Biochemist: The site on this Transposase IS4-like domain-containing protein from Actinomycetes poses a mixed problem: greasy helical surfaces, bordered by arginines and lysine. A nanobody has to cover the hydrocarbon while accommodating the charges.

The target: MPWRALPPCFGISKSTAPGRLHEAVLHRLDDAGLIDVSRVVLDSAHVRAKKGGELTGPSPVDRGKPGSKMHILSDANGLPLVVGVSAGNTHDSEGLKPMVEGHQTRHDPHRGRYFKPERLHADKAYDRPDLHKWLRGKRIGVRIARKGIESSERLGRRRWVIERTMSWLSGYRRLSPRYERDHRNYLAFLGLAAAICCYKRYVRLTT

The starting nanobody: EVQLVESGGGLVQAGGSLRLSCVASGINSDIKVMAWYRQPPGNERDWVATILGTVTDYADSVKGRFTVSRDNAKNTLYLQMNSLEPEDTATYYCWDHNRDIWGQGTLVTVSS

A model of the two together, with the target as the first chain:
């Protein structure tokens, strides 16, 4: 799975690069009852790619300069469950299926049904009829804002939790701007930042 | 200005044990990722172990034999290596993710 998190390393051997640290921290949170997947929240943010590279493209929001998108799927409290990266010119909605499948695959082998989301929340950028049908086929409730209709105060409150997570990740010194030309190295730093975010939450809630 | 200094390497017979230390100087961070890597002679650096607080992870080749731990009061990272095999012969490095810095390494030689 191209969205699978890699070990937290930069410029280091490729022999061991799984996102296993992030998953291990999530298992600690889950064992403590601190993960709430009754609703998950999906969002993305632009990242300037100062040196270009794989999974970069001309950013419409940055005068066509090379960029990527960081994708985050969080639990109900903003805890980053899955992270991913795509080219800056990839539409946000293209991340929905990989992020949901990454969550299911990543957390399923030993925790099974405990990690199945009840509902998925996302903004209007994800409002596609095929994605609504796909989510219903997975028995995941759809809470995606609708284009041209939604005055989404209700969805706005859901988005607040992931906004804090996105802000924290965007302020992490190695993630914005992106300097890594190899997308796997960037994804490794993103996975590490997610693991640190999760571990800080774990410490705060158990001490 | 922050430096990492590894120590504890040496020559040991197969089946033996060693404990490596990595002392960090400078400002101490409350929560950070530290790791051990090793570079066998003539080969690339391979990941060995990672620690974030009380959460640890290991390469499959060392799982069950090696234990990474950390003493925050001493700002020291440890790697306890048991049941050493000749294939564990390498220069061992510690890595601080936050600062993206490496130590100078400590050589471990495991003889048959």
């Amino acid at each position: 799975m191209p969205w699978r998190a890699l070990p937290p390393c930069f410029g280091i051997s490729k022999s061991t690069a799984p996102g296993r640290l992030h998953e291990a921290v999530l298992h600690r949170l889950d064992d403590a009852g601190l993960i709430d997947v009754s609703r998950v929240v999906l969002d993305s943010a632009h990242v300037r790619a100062k040196k270009g590279g794989e999974l970069t493209g001309p950013s419409p929001v940055d005068r066509g300069k090379p960029g990527s998108k960081m994708h985050i799927l969080s639990d109900a409290n903003g805890l980053p469950l899955v992270v991913g990266v795509s080219a800056g010119n990839t539409h946000d909605s293209e991340g929905l299926k990989p992020m949901v499948e990454g969550h299911q695959t990543r957390h399923d082998p030993h925790r099974g049904r405990y990690f199945k989301p009840e509902r998925l929340h996302a903004d209007k950028a994800y409002d596609r009829p095929d994605l609504h049908k796909w989510l219903r086929g997975k028995r995941i409730g759809v809470r995606i804002a609708r284009k041209g209709i939604e005055s989404s105060e209700r969805l706005g409150r859901r988005r607040w939790v992931i906004e804090r997570t996105m802000s924290w990740l965007s302020g992490y010194r190695r993630l914005s701007p992106r300097y890594e030309r190899d997308h796997r190295n960037y994804l490794a730093f993103l996975g590490l930042a997610a693991a640190i975010c999760c571990y800080k939450r774990y410490v705060r809630l158990t001490t | 200005e922050v430096q990492l200094v590894e120590s504890g390497g040496g020559l040991v017979q197969a089946g033996g044990s060693l404990r490596l230390s990595c002392v960090a100087s400078g400002i101490n961070s409350d929560i950070k990722v530290m790791a051990w890597y090793r570079q066998p002679p003539g080969n690339e650096r391979d990941w060995v172990a990672t620690i974030l607080g009380t959460v640890t992870d290991y390469a499959d080749s060392v799982k069950g034999r090696f234990t990474v731990s950390r003493d925050n009061a001493k700002n020291t990272l440890y790697l306890q290596m048991n049941s050493l095999e000749p294939e564990d012969t390498a220069t061992y490095y510690c890595w601080d993710h936050n600062r993206d810095i490496w130590g100078q390494g400590t050589l471990v030689t495991v003889s048959s």

Structural biologist: Every structure and binding outcome we discuss is a computational prediction, not a measurement. Numbering is sequential along each chain, with no antibody scheme. Initially, binder CDR1 and CDR2 lie against helices bearing target Leu21, Ile196 and Tyr199, while CDR3 reaches target Tyr172 and Arg174.

Biochemist: Take binder histidine 97 to asparagine, in CDR3. Affinity-enhancing, affinity-reducing or neutral?

Structural biologist: Neutral, by prediction, so the starting design remains the current lead. Asparagine keeps the hydrogen bond to target Tyr172 and contact with Leu192, but loses the ring's packing against Tyr172 and Phe189. That packing seems dispensable.

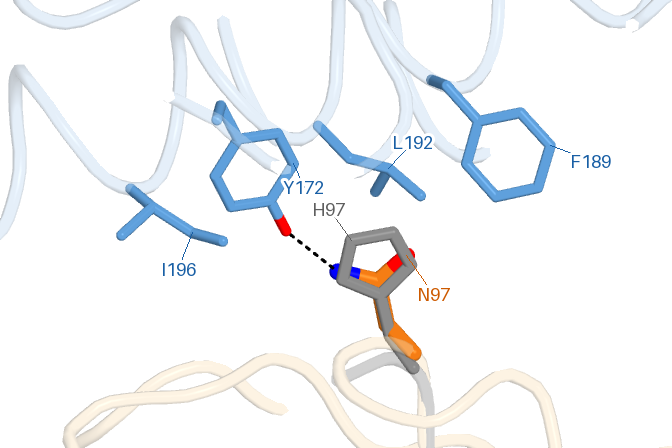
Histidine 97 to asparagine near target Tyr172, Phe189 and Leu192, with the old side chain gray, the new orange and target residues blue. Throughout, dashed lines are the polar contacts of just the one model drawn; the description keeps to bonds found in a majority of the models.

Biochemist: Is a mutant with isoleucine 31 to asparagine, threonine 54 to asparagine and alanine 59 to isoleucine a gain-of-binding variant?

Structural biologist: No, it loses predicted binding and is dropped. In CDR1, Ile31 rests against target Tyr199 and Lys200, whereas asparagine only grazes Ile196 and Lys200. Binder Val33 also loses target Leu192. In CDR2, position 54 keeps its hydrogen bonds and 59 makes no lasting contact. Lost packing is a plausible cause, though no substitution is isolated.

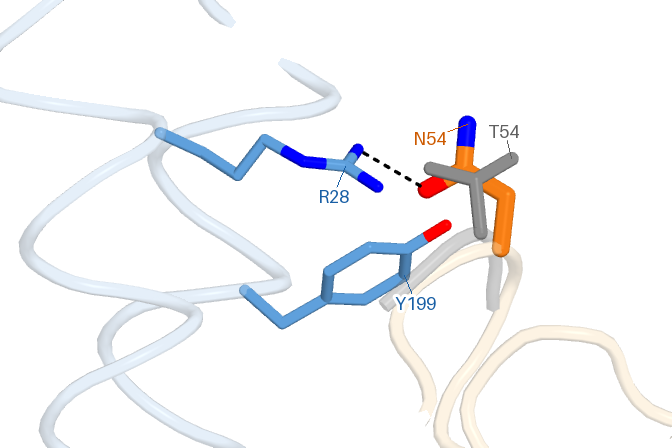
Threonine 54 to asparagine beside target Arg28 and Tyr199.

Biochemist: In which direction does aspartate 57 to leucine, in CDR2, push binding?

Structural biologist: Upward, in the predictions, and this becomes the current lead. Aspartate forms a salt bridge with target Arg20. Leucine gives that up but still lies against Arg20 and adds Leu21. An arginine's stem is hydrocarbon, and covering it along with the neighboring leucine probably outweighs the ion pair.

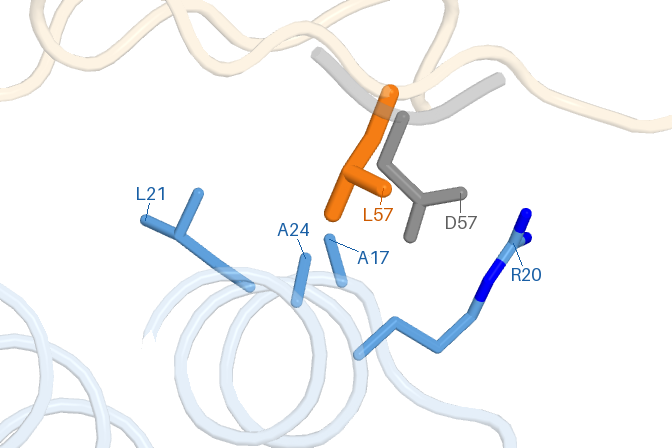
Aspartate 57 to leucine near target Arg20 and Leu21.

Biochemist: Quick check on threonine 54 to aspartate, valine 55 to leucine and leucine 57 to tyrosine: gain, loss or wash?

Structural biologist: A large predicted loss, so the current lead stands. Its CDR2 residues hydrogen-bond to target Arg28 and Tyr199 and cover Arg20 and Leu21. The mutant cannot be placed reliably, so there are no new contacts to explain the drop.

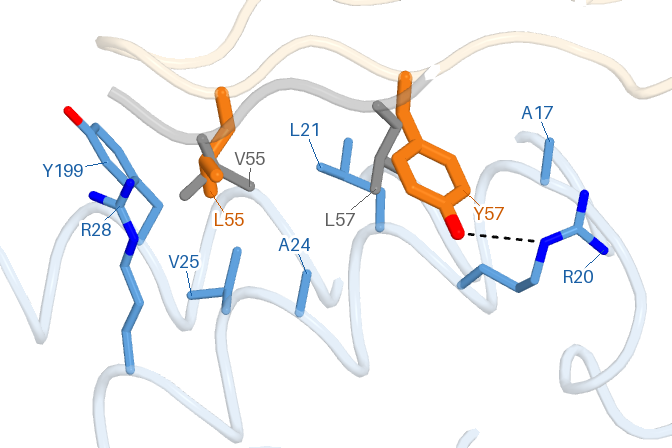
Valine 55 to leucine and leucine 57 to tyrosine near target Arg20, Leu21 and Arg28.

Biochemist: Would valine 33 to alanine, leucine 57 to aspartate, histidine 97 to phenylalanine and asparagine 98 to arginine be a step backward?

Structural biologist: Yes, modelled binding worsens sharply, with no dependable pose, and the mutant is discarded. It reverses the helpful change at 57, shrinks a side chain touching target Leu21, Leu192 and Ile196, removes the group that hydrogen-bonds to Tyr172, and adds positive charge near Arg173. Any of these could contribute.

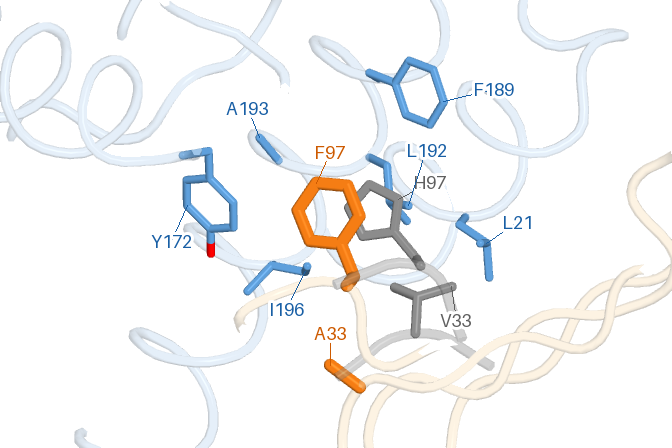
Histidine 97 to phenylalanine and valine 33 to alanine near target Leu21, Tyr172 and Leu192.

Biochemist: How would you classify histidine 97 to leucine alone?

Structural biologist: Affinity-reducing, as computed, so histidine stays. Leucine retains target Leu192 but loses Phe189 and Tyr172, including the hydrogen bond. Asparagine preserves that bond and is tolerated, which suggests that the bond matters in this pose.

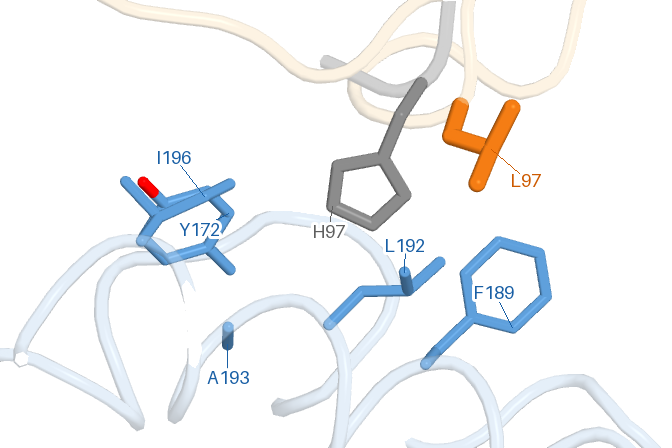
Histidine 97 to leucine near target Tyr172, Phe189 and Leu192.

Biochemist: Does combining threonine 56 to isoleucine, leucine 57 to tyrosine and histidine 97 to leucine gain binding?

Structural biologist: No, predicted binding falls steeply and the current lead is unchanged. Binder Thr56 has no stable contact to lose, while the other substitutions replace residues touching target Arg20, Leu21 and Tyr172. The pose is too uncertain to say more.

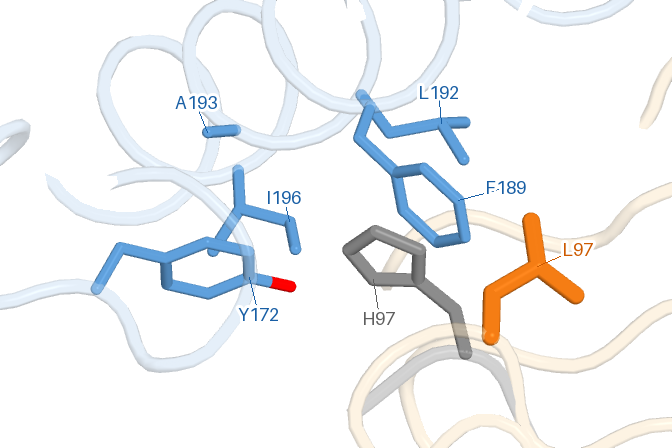
Histidine 97 to leucine near target Tyr172 and Leu192, with the mutant laid onto the earlier design's pose.

Biochemist: Which way does binding move with valine 33 to alanine, valine 55 to leucine, leucine 57 to tyrosine and histidine 97 to leucine?

Structural biologist: Upward, by prediction, and all four enter the current lead. The nanobody shifts. Its Ala33 keeps only target Ile196, Leu55 keeps Arg28, and Tyr57 covers Leu21 and Ala24. Binder Leu97 touches target Leu192 and Ile196 and bonds to Tyr172 through its backbone. The framework joins in, Tyr37 meeting target Phe189 and Leu192 and Glu44 meeting Glu180, although some contacts go, including binder Ile31 with target Lys200.

Each substitution has already appeared in a poorer mutant. Together they apparently suit a different seating, and none earns the credit alone.

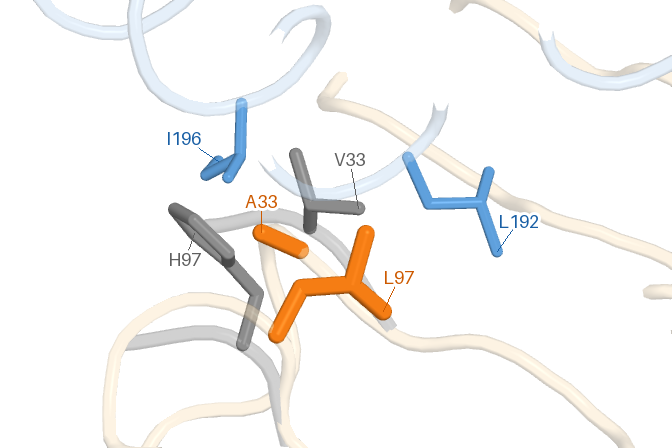
Histidine 97 to leucine and valine 33 to alanine near target Leu192 and Ile196, with the old binder laid onto the new pose.

Biochemist: Aspartate 100 to glutamine, in CDR3: gain, loss or wash?

Structural biologist: A heavy computed loss, so aspartate stays. Both residues touch target Tyr172 and hydrogen-bond to the backbone of Arg173, but glutamine loses the bond from its own backbone to Arg173. Binder Asn98 also releases target Lys200, and Trp47 leaves target Leu192. This arginine-bearing loop probably prefers a short, negatively charged partner.

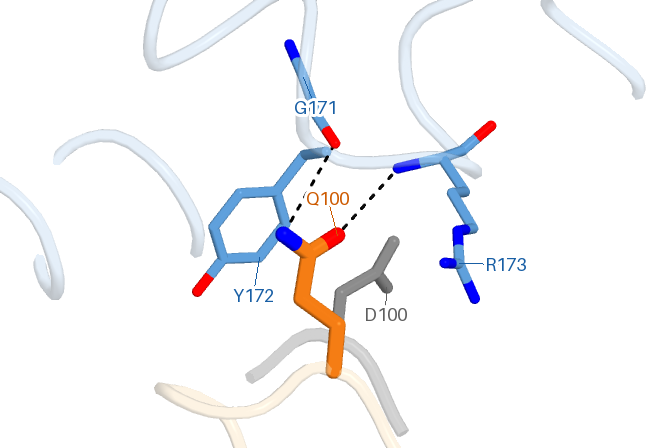
Aspartate 100 to glutamine beside target Tyr172 and Arg173.

Biochemist: Are leucine 52 to methionine, leucine 55 to phenylalanine and leucine 97 to isoleucine a step backward?

Structural biologist: Yes, a long one in the predictions, so the leucines remain. Those at 52 and 55 cover target Leu21, Tyr199 and Arg28, and 97 meets Leu192 and Ile196. The replacements are all hydrophobic, so shape may matter, but no trustworthy pose shows how.

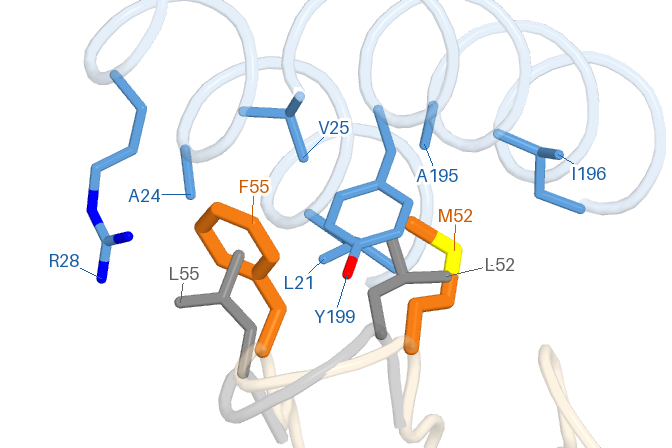
Leucine 52 to methionine and leucine 55 to phenylalanine near target Leu21, Arg28 and Tyr199.

Biochemist: Classify tyrosine 57 to methionine with leucine 97 to glycine and asparagine 98 to aspartate.

Structural biologist: Strongly affinity-reducing, as modelled, and not retained. Met57 trades target Ala24 for Arg20. Gly97 keeps the backbone bond but has no side chain to cover target Leu192 and Ile196, and Asp98 loses the hydrogen bond to Lys200. The pose shifts, recovering some earlier contacts but undoing those gained by binder Tyr37 and Glu44, which may be the greater cost.

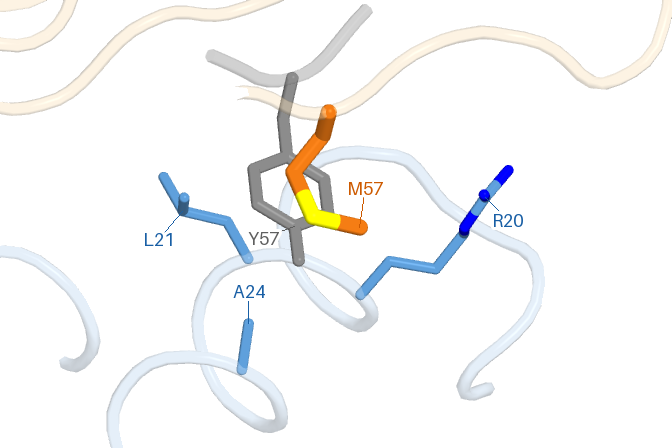
Tyrosine 57 to methionine near target Arg20, Leu21 and Ala24.

Biochemist: Is threonine 50 to proline with leucine 52 to methionine and isoleucine 101 to arginine a gain-of-binding variant?

Structural biologist: No, it is expected to lose binding, and the current lead holds. In CDR2, Pro50 swaps target Leu192 for Ala17, while Met52 adds Ala195 and Ile196. Binder Arg101 sits near target Arg173, and binder Lys63 approaches target Arg20. Framework Tyr37 and Trp102 both lose target Phe189. Repulsion and lost aromatic packing could outweigh the added contacts.

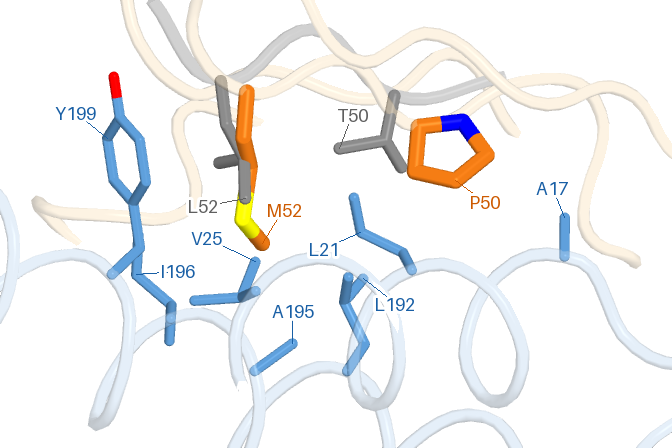
Leucine 52 to methionine and threonine 50 to proline near target Ala17, Leu21 and Ile196.

Biochemist: Where do isoleucine 31 to leucine, threonine 54 to aspartate and threonine 56 to isoleucine push binding?

Structural biologist: Upward, in the computation, and all three join the current lead. Thr54 has no lasting contact in this pose, whereas Asp54 forms a salt bridge with target Arg28. Binder Leu55 also gains target Ala24. Positions 31 and 56 have no persistent partner before or after, so the bridge is the likeliest explanation, though it is not tested alone.

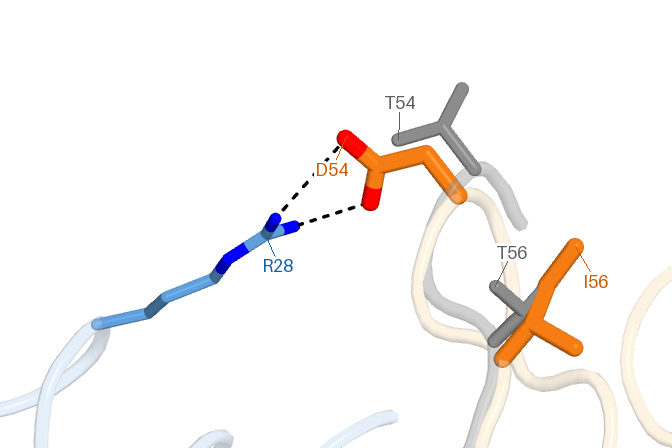
Threonine 54 to aspartate and threonine 56 to isoleucine, with target Arg28.

Biochemist: Gain, loss or wash for glycine 53 to isoleucine, tyrosine 57 to tryptophan and leucine 97 to methionine?

Structural biologist: A large predicted loss, so none is kept. Ile53 adds packing against target Tyr199 and Val203, Trp57 touches the same residues as tyrosine, and Met97 adds Ile196. Only binder Leu55's contact with target Ala24 disappears. The contacts do not explain a drop this size.

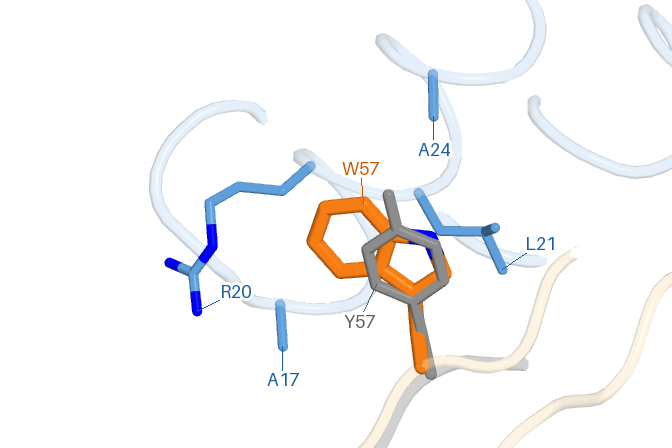
Tyrosine 57 to tryptophan near target Arg20, Leu21 and Ala24.

Biochemist: Would threonine 50 to leucine alone be a step backward?

Structural biologist: Yes, modelled binding worsens greatly, and threonine stays. Threonine touches target Leu21 and Leu192, while leucine keeps Leu21 but turns to Ala17 and Pro18. Binder Tyr37 loses target Leu192, and binder Glu44 loses target Glu180 and Arg181, though Asp100 gains a bond to target Arg174's backbone. The proline mutant also loses Leu192, so threonine's shape may help seat the framework.

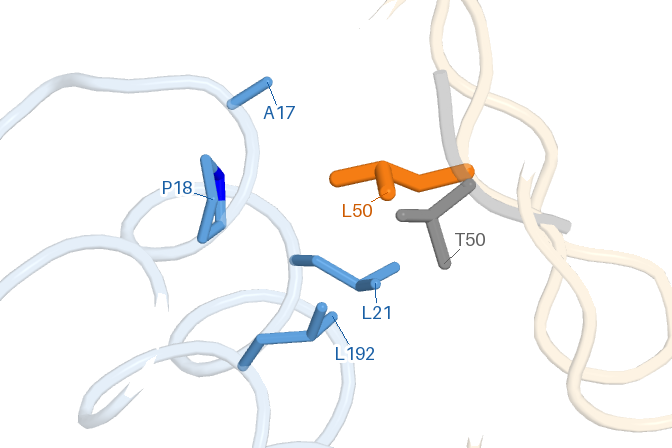
Threonine 50 to leucine among target Ala17, Pro18, Leu21 and Leu192.

Biochemist: How do you classify leucine 52 to phenylalanine, leucine 97 to methionine, asparagine 98 to aspartate and aspartate 100 to methionine?

Structural biologist: Severely affinity-reducing, by prediction, and set aside. The mutant enlarges the residue against target Leu21, Ala195 and Tyr199 while altering the CDR3 partners of Tyr172, Arg173 and Lys200. Losing Asp100 is suspect, given the glutamine result, but no credible pose emerges to confirm it.

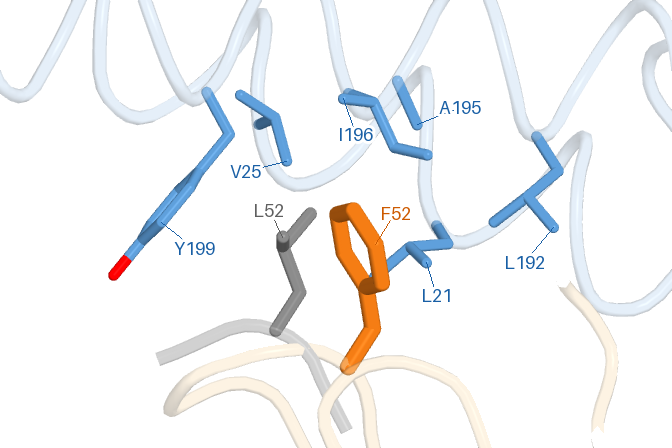
Leucine 52 to phenylalanine near target Leu21, Ala195 and Tyr199.

Biochemist: Do leucine 52 to valine, leucine 97 to alanine and isoleucine 101 to leucine gain binding?

Structural biologist: No, expected binding drops markedly, and the current lead remains. Shorter side chains at 52 and 97 might leave gaps against target Leu21, Tyr199 and Leu192, while binder Ile101 only brushes target Arg173. That is conjecture, since the mutant has no reliable placement.

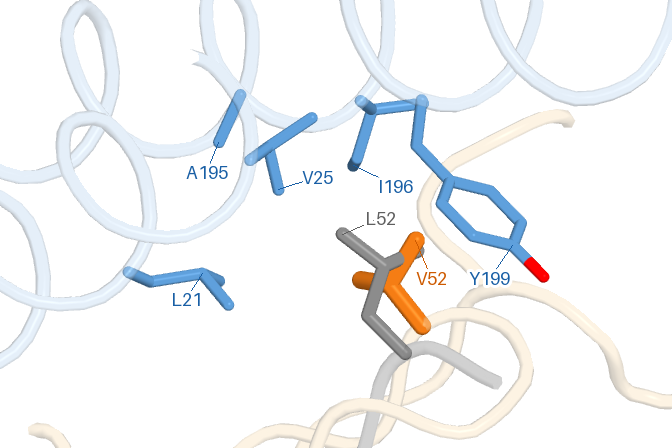
Leucine 52 to valine near target Leu21, Ala195 and Tyr199.

Biochemist: Which design is best overall?

Structural biologist: The one carrying Leu31, Ala33, Asp54, Leu55, Ile56, Tyr57 and Leu97. Its predicted binding is far better than the starting design's, and its interface is modelled with confidence.

Its sequence: EVQLVESGGGLVQAGGSLRLSCVASGINSDLKAMAWYRQPPGNERDWVATILGDLIYYADSVKGRFTVSRDNAKNTLYLQMNSLEPEDTATYYCWDLNRDIWGQGTLVTVSS

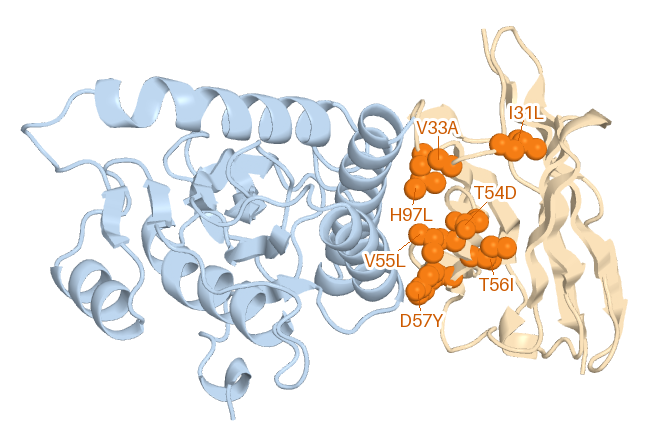
The final complex, with the target pale blue, the binder pale orange and side chains that differ from the start as orange spheres.

Biochemist: So what does this target want from a binder?

Structural biologist: The predictions favor a well-fitted hydrophobic center. Binder Thr50, Leu52, Leu55 and Tyr57 surround target Leu21, while binder Tyr37, Trp47, Trp95, Leu97 and Trp102 cover the patch around target Phe189 and Leu192.

At the rim, they favor acidic or polar partners: binder Asp54 for target Arg28, Asp60 for Arg20, Asn98 for Lys200, Asp100 for Arg173, and Glu44 for the backbone of Arg181 and Asp182.

They argue against leucine at binder position 50, against losing Asp100 and, less directly, against reshaping Leu52 or adding positive charge near the target's arginines. Extra contacts alone are no guarantee, and the leucine at 97 is favored only in company, so each side chain needs judging with its neighbors and the pose they share.